The target is a putative acetyltransferase from Fructilactobacillus fructivorans.

Target sequence: MADDEITIRAANSKDAAPLIKLMKQLSKESKNFTTDVQVDQLTAETEAQAIDAVNATGTNLIMVAVAGTKLIGVLSISQVAPTVGELGVAILSDYQDMGLGTYLIQEAIDWIANFSQLDELTLSVLKTNQGAFRLYKKLGFVVTGQDDHVIEMKMNIKKG

Starting nanobody, numbered sequentially along the chain: QVQLVESGGGLVQAGGSLRLSCAASGATSVIKSWTWFRQAPGKEREFVAAVNKILFLSTYLPSVKGRFTISRDNAKNTVYLQMSSLKPEDTAVYYCGGSYYNAIGAVELYDYWGQGTQVTVSS

This is the structural model for those sequences.
């Protein structure tokens, strides 16, 4: 069932409750997403408003990967300079190693090239997350620096 | 290393407003989530608000929801806490925190802390 059809699309306000659910599931799999009980007091309305604000920018993005009715992965772009966006990706462990990270990032690159003023993606990846690091290198991100905890990387995006 | 510096505290009458700022410097790209905590004299630090990068997800202490807003300015590496309808109960030192993780909540989840800024709300 979950392995048959996965779709990728921009998030909309109706994804708010499913995104909170995805965050809770990610927190059970990794301390990277640990939340305490008070996160349960977030309402879908607050996240729906955040999604609408993102969609109004033209330079910020939330994309979701959907298996049936379940959100299984998320990608975000936050503008950090006039033409530079910062990338974040999270995928449920049961759906990793299926090329989904590549697929999500390629859809985001297409969005950047065709629908935004951004021409560069940056990211930071924990040194302990070698899987993500290898994925980013394979996609064409290059190392630009590092500190005690993270490796910084970037990719230039060609416009049409 | 990351350095966090809070500003914007002060004395305000009940019902008033303040905007706290938390400016980050150094290797600021490591921060995946941000928080404000506060501590009144003789009390434990109390969670006030947090936001993460991955979902633009924000959360608030119930007693401040609707009155306080956390926001980010990525270009300036700064996080704000806009406080309105202030009450004497909001009097505290406010601390900004940051984490390597998209984690939200408990104080132990945050790796970097500022020195704090005093907010005093008089009646």

All structures and outcomes here are computed, and none has been measured.

Problem. Is any binding benefit predicted from K32N+S58I?

Solution. None: the pair is a large predicted liability, and the starting nanobody remains the working design. The binder's K32 in CDR1 hydrogen-bonds to target S124, while S58 in CDR2 only grazes target L42 and T46. Asparagine may be too short to replace lysine, but the variant has no reliable modelled placement to check.

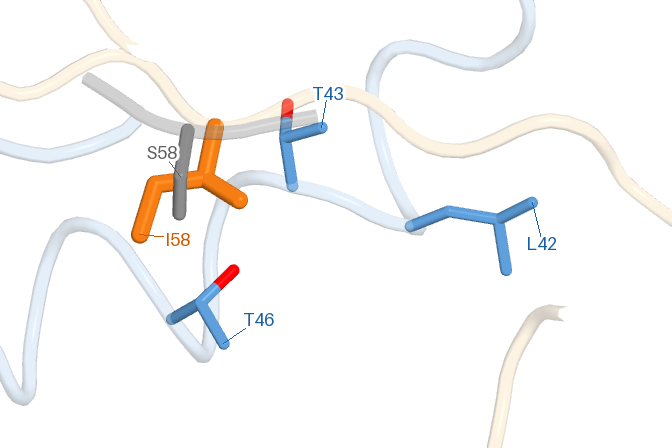
S58I near target L42, T43 and T46, with the old side chain gray, the new one orange and target residues blue. Here and below, any dashes link polar atoms that lie close in one sampled model; the text goes by what most predictions agree on, which may be fewer bonds.

Problem. Characterise the predicted binding outcome of S29F+K53R.

Solution. Predicted binding is impaired, so neither substitution is kept. In CDR1, F29 retains the backbone hydrogen bond to target S124 but trades serine's bond to E152 for ring contacts with G145, Q146, V150 and E152. In CDR2, R53 preserves lysine's salt bridge to target E86. However, the binder shifts and its CDR3 loses a backbone hydrogen bond to target N32, which may outweigh the new packing.

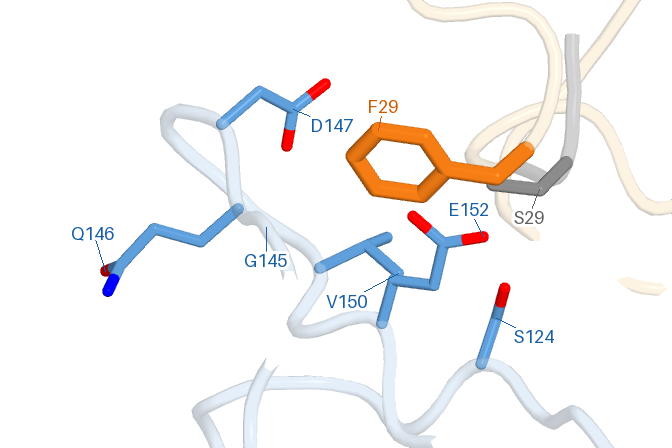
S29F beside target S124, Q146, V150 and E152.

Problem. If you try Y100N+G105N, what do you anticipate for binding?

Solution. A steep predicted decline; the working design stands. In CDR3, Y100 rests against target L126 and H149, a surface that small, polar asparagine would cover poorly. G105 just brushes target D36. The variant cannot be placed with confidence, so its own contacts are unknown.

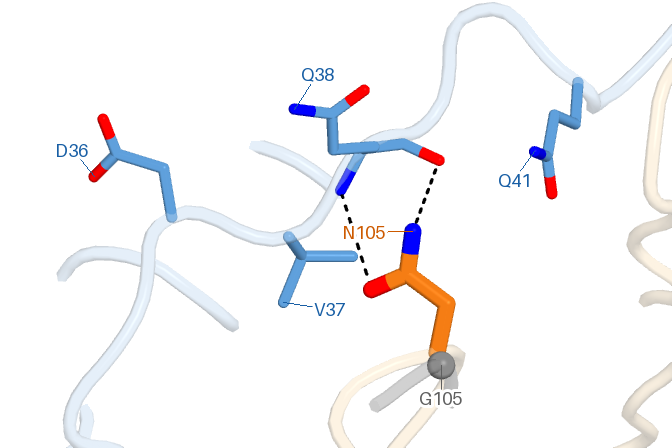
G105N near target D36, V37, Q38 and Q41.

Problem. True or false: with S29T+Y100R, the binder is predicted to bind less well than the working design.

Solution. True, by a wide margin, and the variant, which finds no dependable position, is dropped. Threonine keeps the hydroxyl that S29 offers target E152 but adds a branch. Arginine replaces the ring lying on target L126 and H149 with a flexible, charged chain, a plausible mismatch beside leucine.

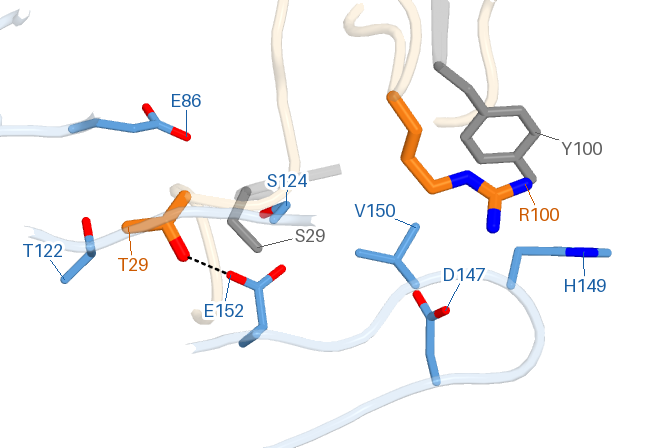
S29T+Y100R with target S124, H149, V150 and E152.

Problem. Does S29T+L55R undermine what the working design does well?

Solution. Yes, severely in the prediction, and it is discarded. L55 in CDR2 sits among target L19, M23 and V74, all hydrophobic, where burying a charge should be costly. That remains an inference, since the new placement is uncertain and S29T is also present.

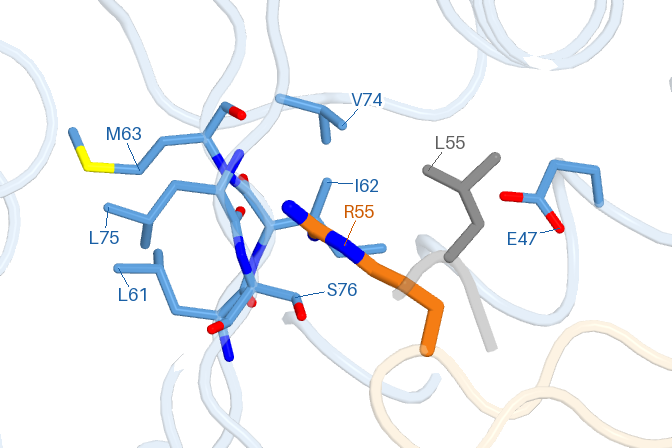
L55R, laid onto the earlier design's pose, near target E47, I62, V74 and S76.

Problem. Is predicted binding lost with F56W+Y112E?

Solution. Yes, it falls sharply, leaving no credible modelled complex and the working design unchanged. F56 in CDR2 nestles against target V54, N60, I62 and S78, where tryptophan may be too large. Y112 in CDR3 only skims target H149, though glutamate there could disturb the binder's own loop.

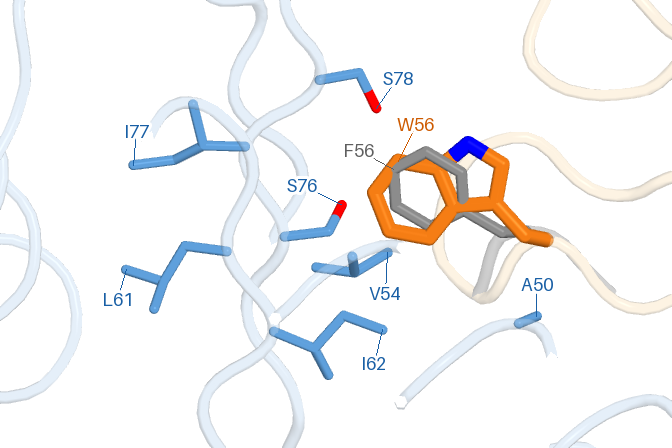
F56W among target A50, V54, I62 and S78.

Problem. Does F56E+S58R offer any binding benefit?

Solution. No, it is a heavy predicted liability and is set aside. Glutamate puts a charge where F56 meets the nonpolar side chains of target V54 and I62, and arginine adds bulk where S58 hardly reaches the target. The first seems the likelier problem, but no trustworthy arrangement emerges to show it.

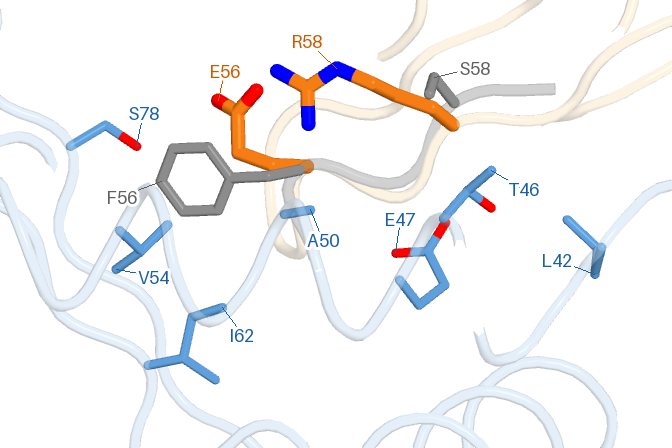
F56E+S58R with target L42, E47, V54 and I62.

Problem. How would you characterise binding with Y101Q+L109H?

Solution. It is predicted to be greatly impaired, so the working design stays. In CDR3, Y101 lies against target N32 and L126, and L109 against target T34. Both replacements are more polar and may weaken the hold on the target's N32–T34 loop. The variant's position is unresolved.

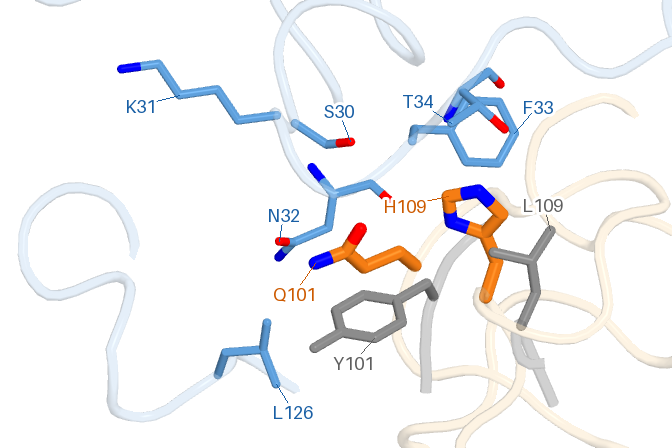
Y101Q+L109H beside target K31, N32, T34 and L126.

Problem. What would you expect for binding from A27N+G105Y?

Solution. A large predicted decline, with no convincing placement; neither substitution is retained. A27 in CDR1 contacts target D147 and may have little room to grow. G105 lies between binder residues whose backbones hydrogen-bond to target D36, so tyrosine could hinder a conformation that glycine adopts easily.

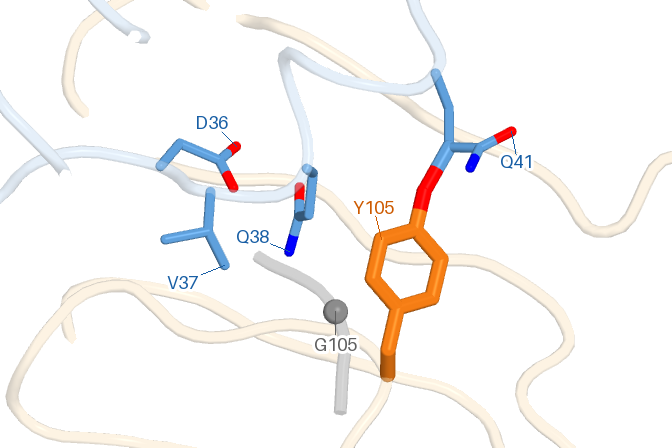
G105Y near target D36, V37, Q38 and Q41.

Problem. True or false: F56L+G105N leaves predicted binding below that of the working design.

Solution. True, far below, and the variant is rejected. Leucine stays hydrophobic but lacks the flat ring that spans target V54, N60, I62 and S78, so shape may matter here. With G105N also removing the glycine, and no reliable complex to inspect, the blame cannot be divided.

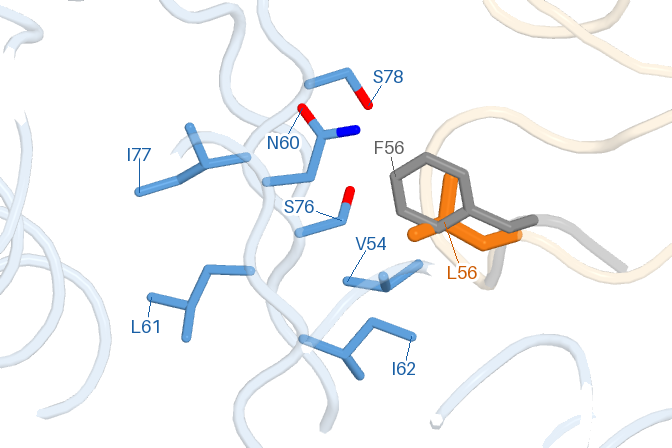
F56L among target V54, N60, I62 and S78.

Problem. Does I54N+A103V undercut the working design's hold on the target?

Solution. Yes, the predicted hold is much weaker, and the pair is dropped. I54 in CDR2 covers target V74, G88 and V89, a nonpolar strand surface ill suited to asparagine. A103 in CDR3 makes a backbone hydrogen bond with target N32 and touches T34, where valine might crowd. The variant's placement is too doubtful to test either idea.

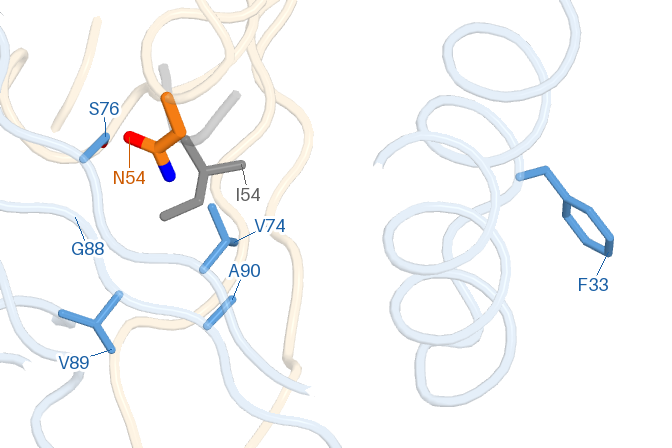
I54N facing target V74, S76, G88 and V89.

Problem. Is binding expected to be lost with L57I+Y100I?

Solution. Yes, predicted binding drops steeply, with no well-defined complex, and the working design holds. L57 in CDR2 leans on target L42 and E47; isoleucine moves its branch closer to the backbone. At position 100, isoleucine removes the ring against target L126 and H149. Hydrophobicity alone appears insufficient for at least one site.

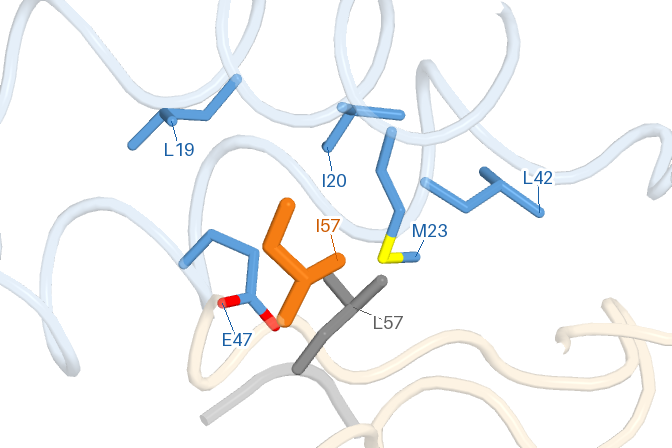
L57I near target M23, L42 and E47.

Problem. Would L55P+G105T bring any binding benefit?

Solution. None: the predicted cost is large, and the variant is discarded. Proline would constrain CDR2 and reach less far toward target L19, M23 and V74, while threonine would stiffen CDR3 beside target D36. Either could explain why no secure placement is found.

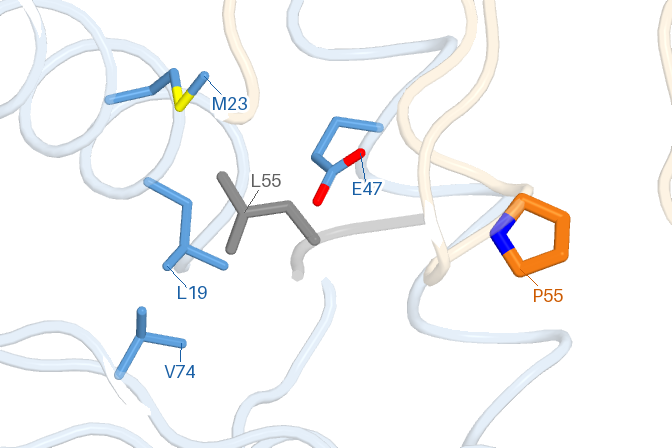
L55P, laid onto the earlier design's pose, near target L19, M23, E47 and V74.

Problem. Characterise the outcome for binding of S29F+V30S.

Solution. Predicted binding is greatly improved, and this variant becomes the working design. F29 keeps the backbone hydrogen bond to target S124 and, in place of serine's bond to E152, lays its ring across Q146, V150 and E152. Binder position 30 gives up valine's contact with target V150 for a serine hydrogen bond to D147. Framework N74 also gains a hydrogen bond to target S78.

The substitutions may be complementary, with the ring taking over the nonpolar contact and serine serving the acidic loop. S29F fared worse alongside K53R, so its partner seems to matter, but neither substitution here is tested alone.

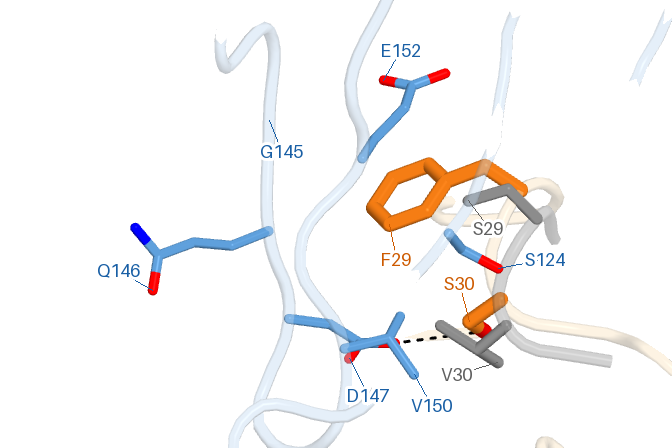
S29F+V30S beside target S124, Q146, D147, V150 and E152.

Problem. If you now try A27G+Y112T, what outcome do you anticipate?

Solution. A large predicted decline, so the working design keeps A27 and Y112. Both only graze target D147, with Y112 also skimming H149, and neither replacement makes lasting contact. The binder shifts: F29 and S30 lose their hydrogen bonds to target S124 and D147 and form others to E152 and E86. The original residues may support the binder's loops more than their light contacts suggest.

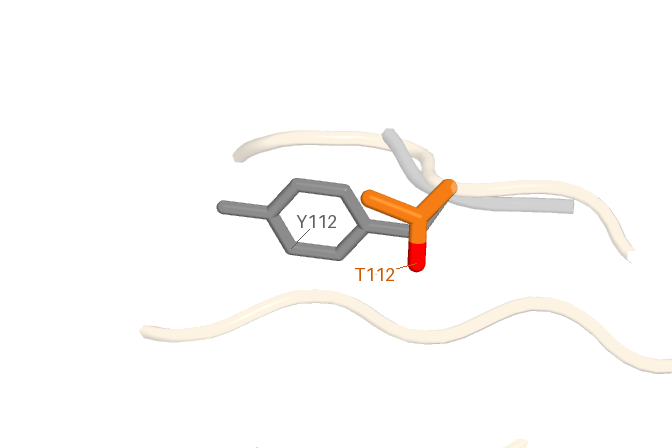
Y112T, with the old binder laid onto the new pose and no target residue near enough to draw.

Problem. True or false: with A27Y+L57I, predicted binding no longer matches the working design.

Solution. True, it is much weaker, and the pair is not kept. Y27 finds no stable contact where alanine brushed target D147. I57 still meets target L42 and E47 but exchanges M23 for T46. The binder moves, breaking the hydrogen bonds from S30 to target D147 and from I54 to target S76. New packing elsewhere apparently fails to compensate.

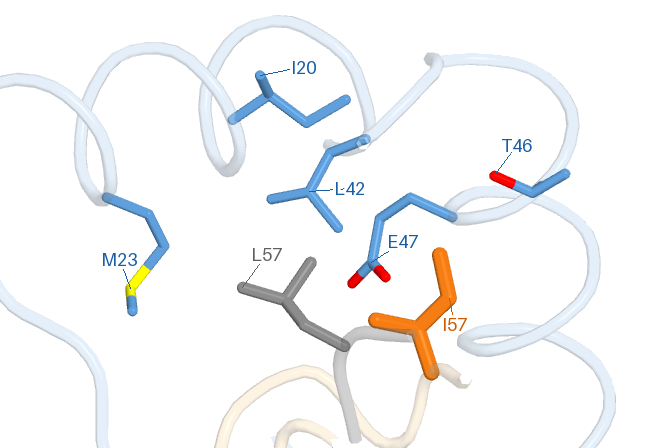
L57I near target M23, L42, T46 and E47.

Problem. Does N52Y+N102H undermine the working design?

Solution. Yes, strongly in the prediction, and it is dropped. In CDR2, Y52 presses against target M23, which asparagine scarcely reached. In CDR3, H102 keeps backbone pairing with target N32 and contact with F33, and adds pairing with T34. However, neighbouring A103 loses its contacts with target N32 and T34, and binder K32 loses a salt bridge to target E86. These losses may contribute, though they do not clearly explain so large a fall.

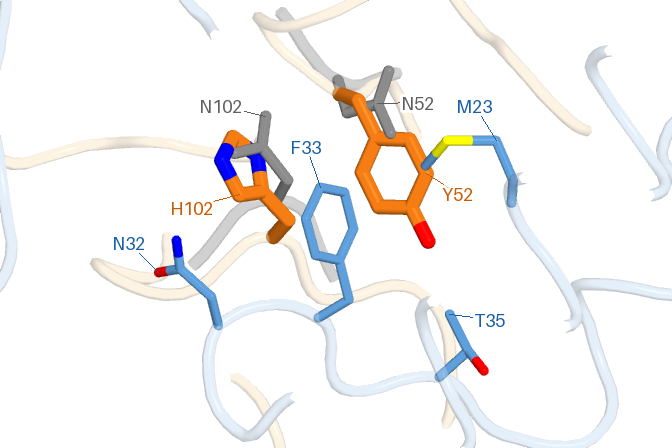
N52Y+N102H with target M23, N32, F33 and T35.

Problem. Is predicted binding lost with L55F+I104L?

Solution. No, it is gained, and both substitutions join the working design. Where L55 touched target L19, M23 and V74, F55 lies against F33, V74, S76, G88 and V89, taking over the last two from binder I54. A ring plausibly suits this largely nonpolar surface better than the arginine or proline tried earlier. In CDR3, L104 preserves backbone pairing with target T34 and D36 and adds contact with T35. Binder K53 gains a backbone hydrogen bond to target S78, while A103 loses its bond to target N32. Credit belongs to the pair.

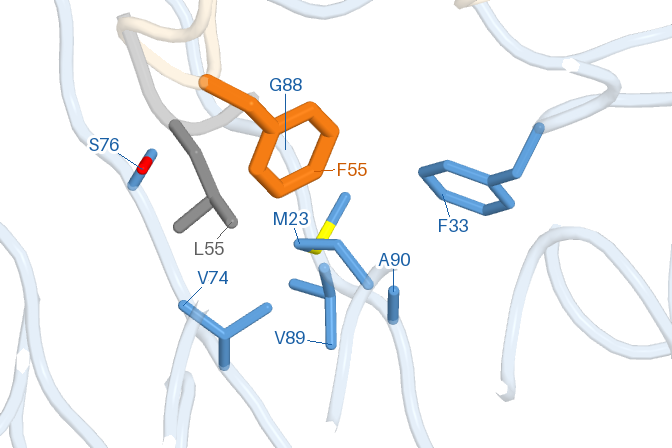
L55F among target F33, V74, S76, G88 and V89.

The best design overall carries S29F+V30S+L55F+I104L. It has a confidently modelled interface and is predicted to bind far better than the starting nanobody.

Final sequence: QVQLVESGGGLVQAGGSLRLSCAASGATFSIKSWTWFRQAPGKEREFVAAVNKIFFLSTYLPSVKGRFTISRDNAKNTVYLQMSSLKPEDTAVYYCGGSYYNALGAVELYDYWGQGTQVTVSS

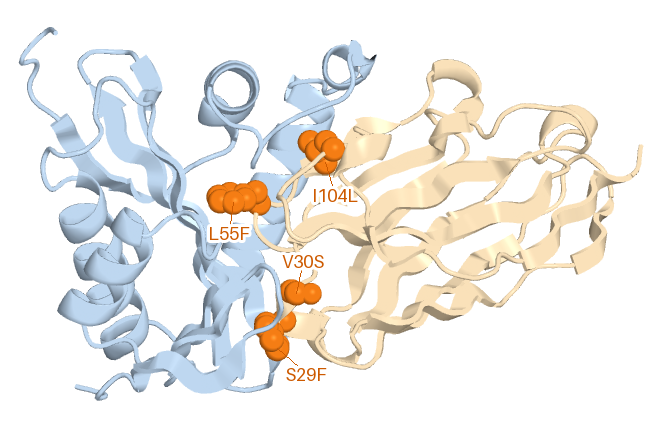
The whole final complex, with the target pale blue, the binder pale orange and side chains that differ from the start as orange spheres.

For this target, the predictions favor a hydrophobic CDR2: I54, phenylalanines at 55 and 56, and L57, covering the target's strands around I62, V74 and V89 and reaching M23 and L42. Beside them, binder K53 supplies a positive charge for target E86. In CDR1, they favor a ring at 29 over target V150, paired with a small hydroxyl at 30 for D147, and K32 bonding to target S124. In CDR3, they favor tyrosines at 100 and 101 against target L126, with N102 and L104 pairing their backbones with the target's N32–D36 loop.

The predictions disfavor variants that put charged or polar residues or proline at the hydrophobic CDR2 positions, resize F56, change L57 to isoleucine or remove either of those tyrosine rings. They also disfavor those replacing the lightly contacting A27, N52, S58, G105 or Y112. Because every substitution comes with a partner, these preferences are inferences from pairs.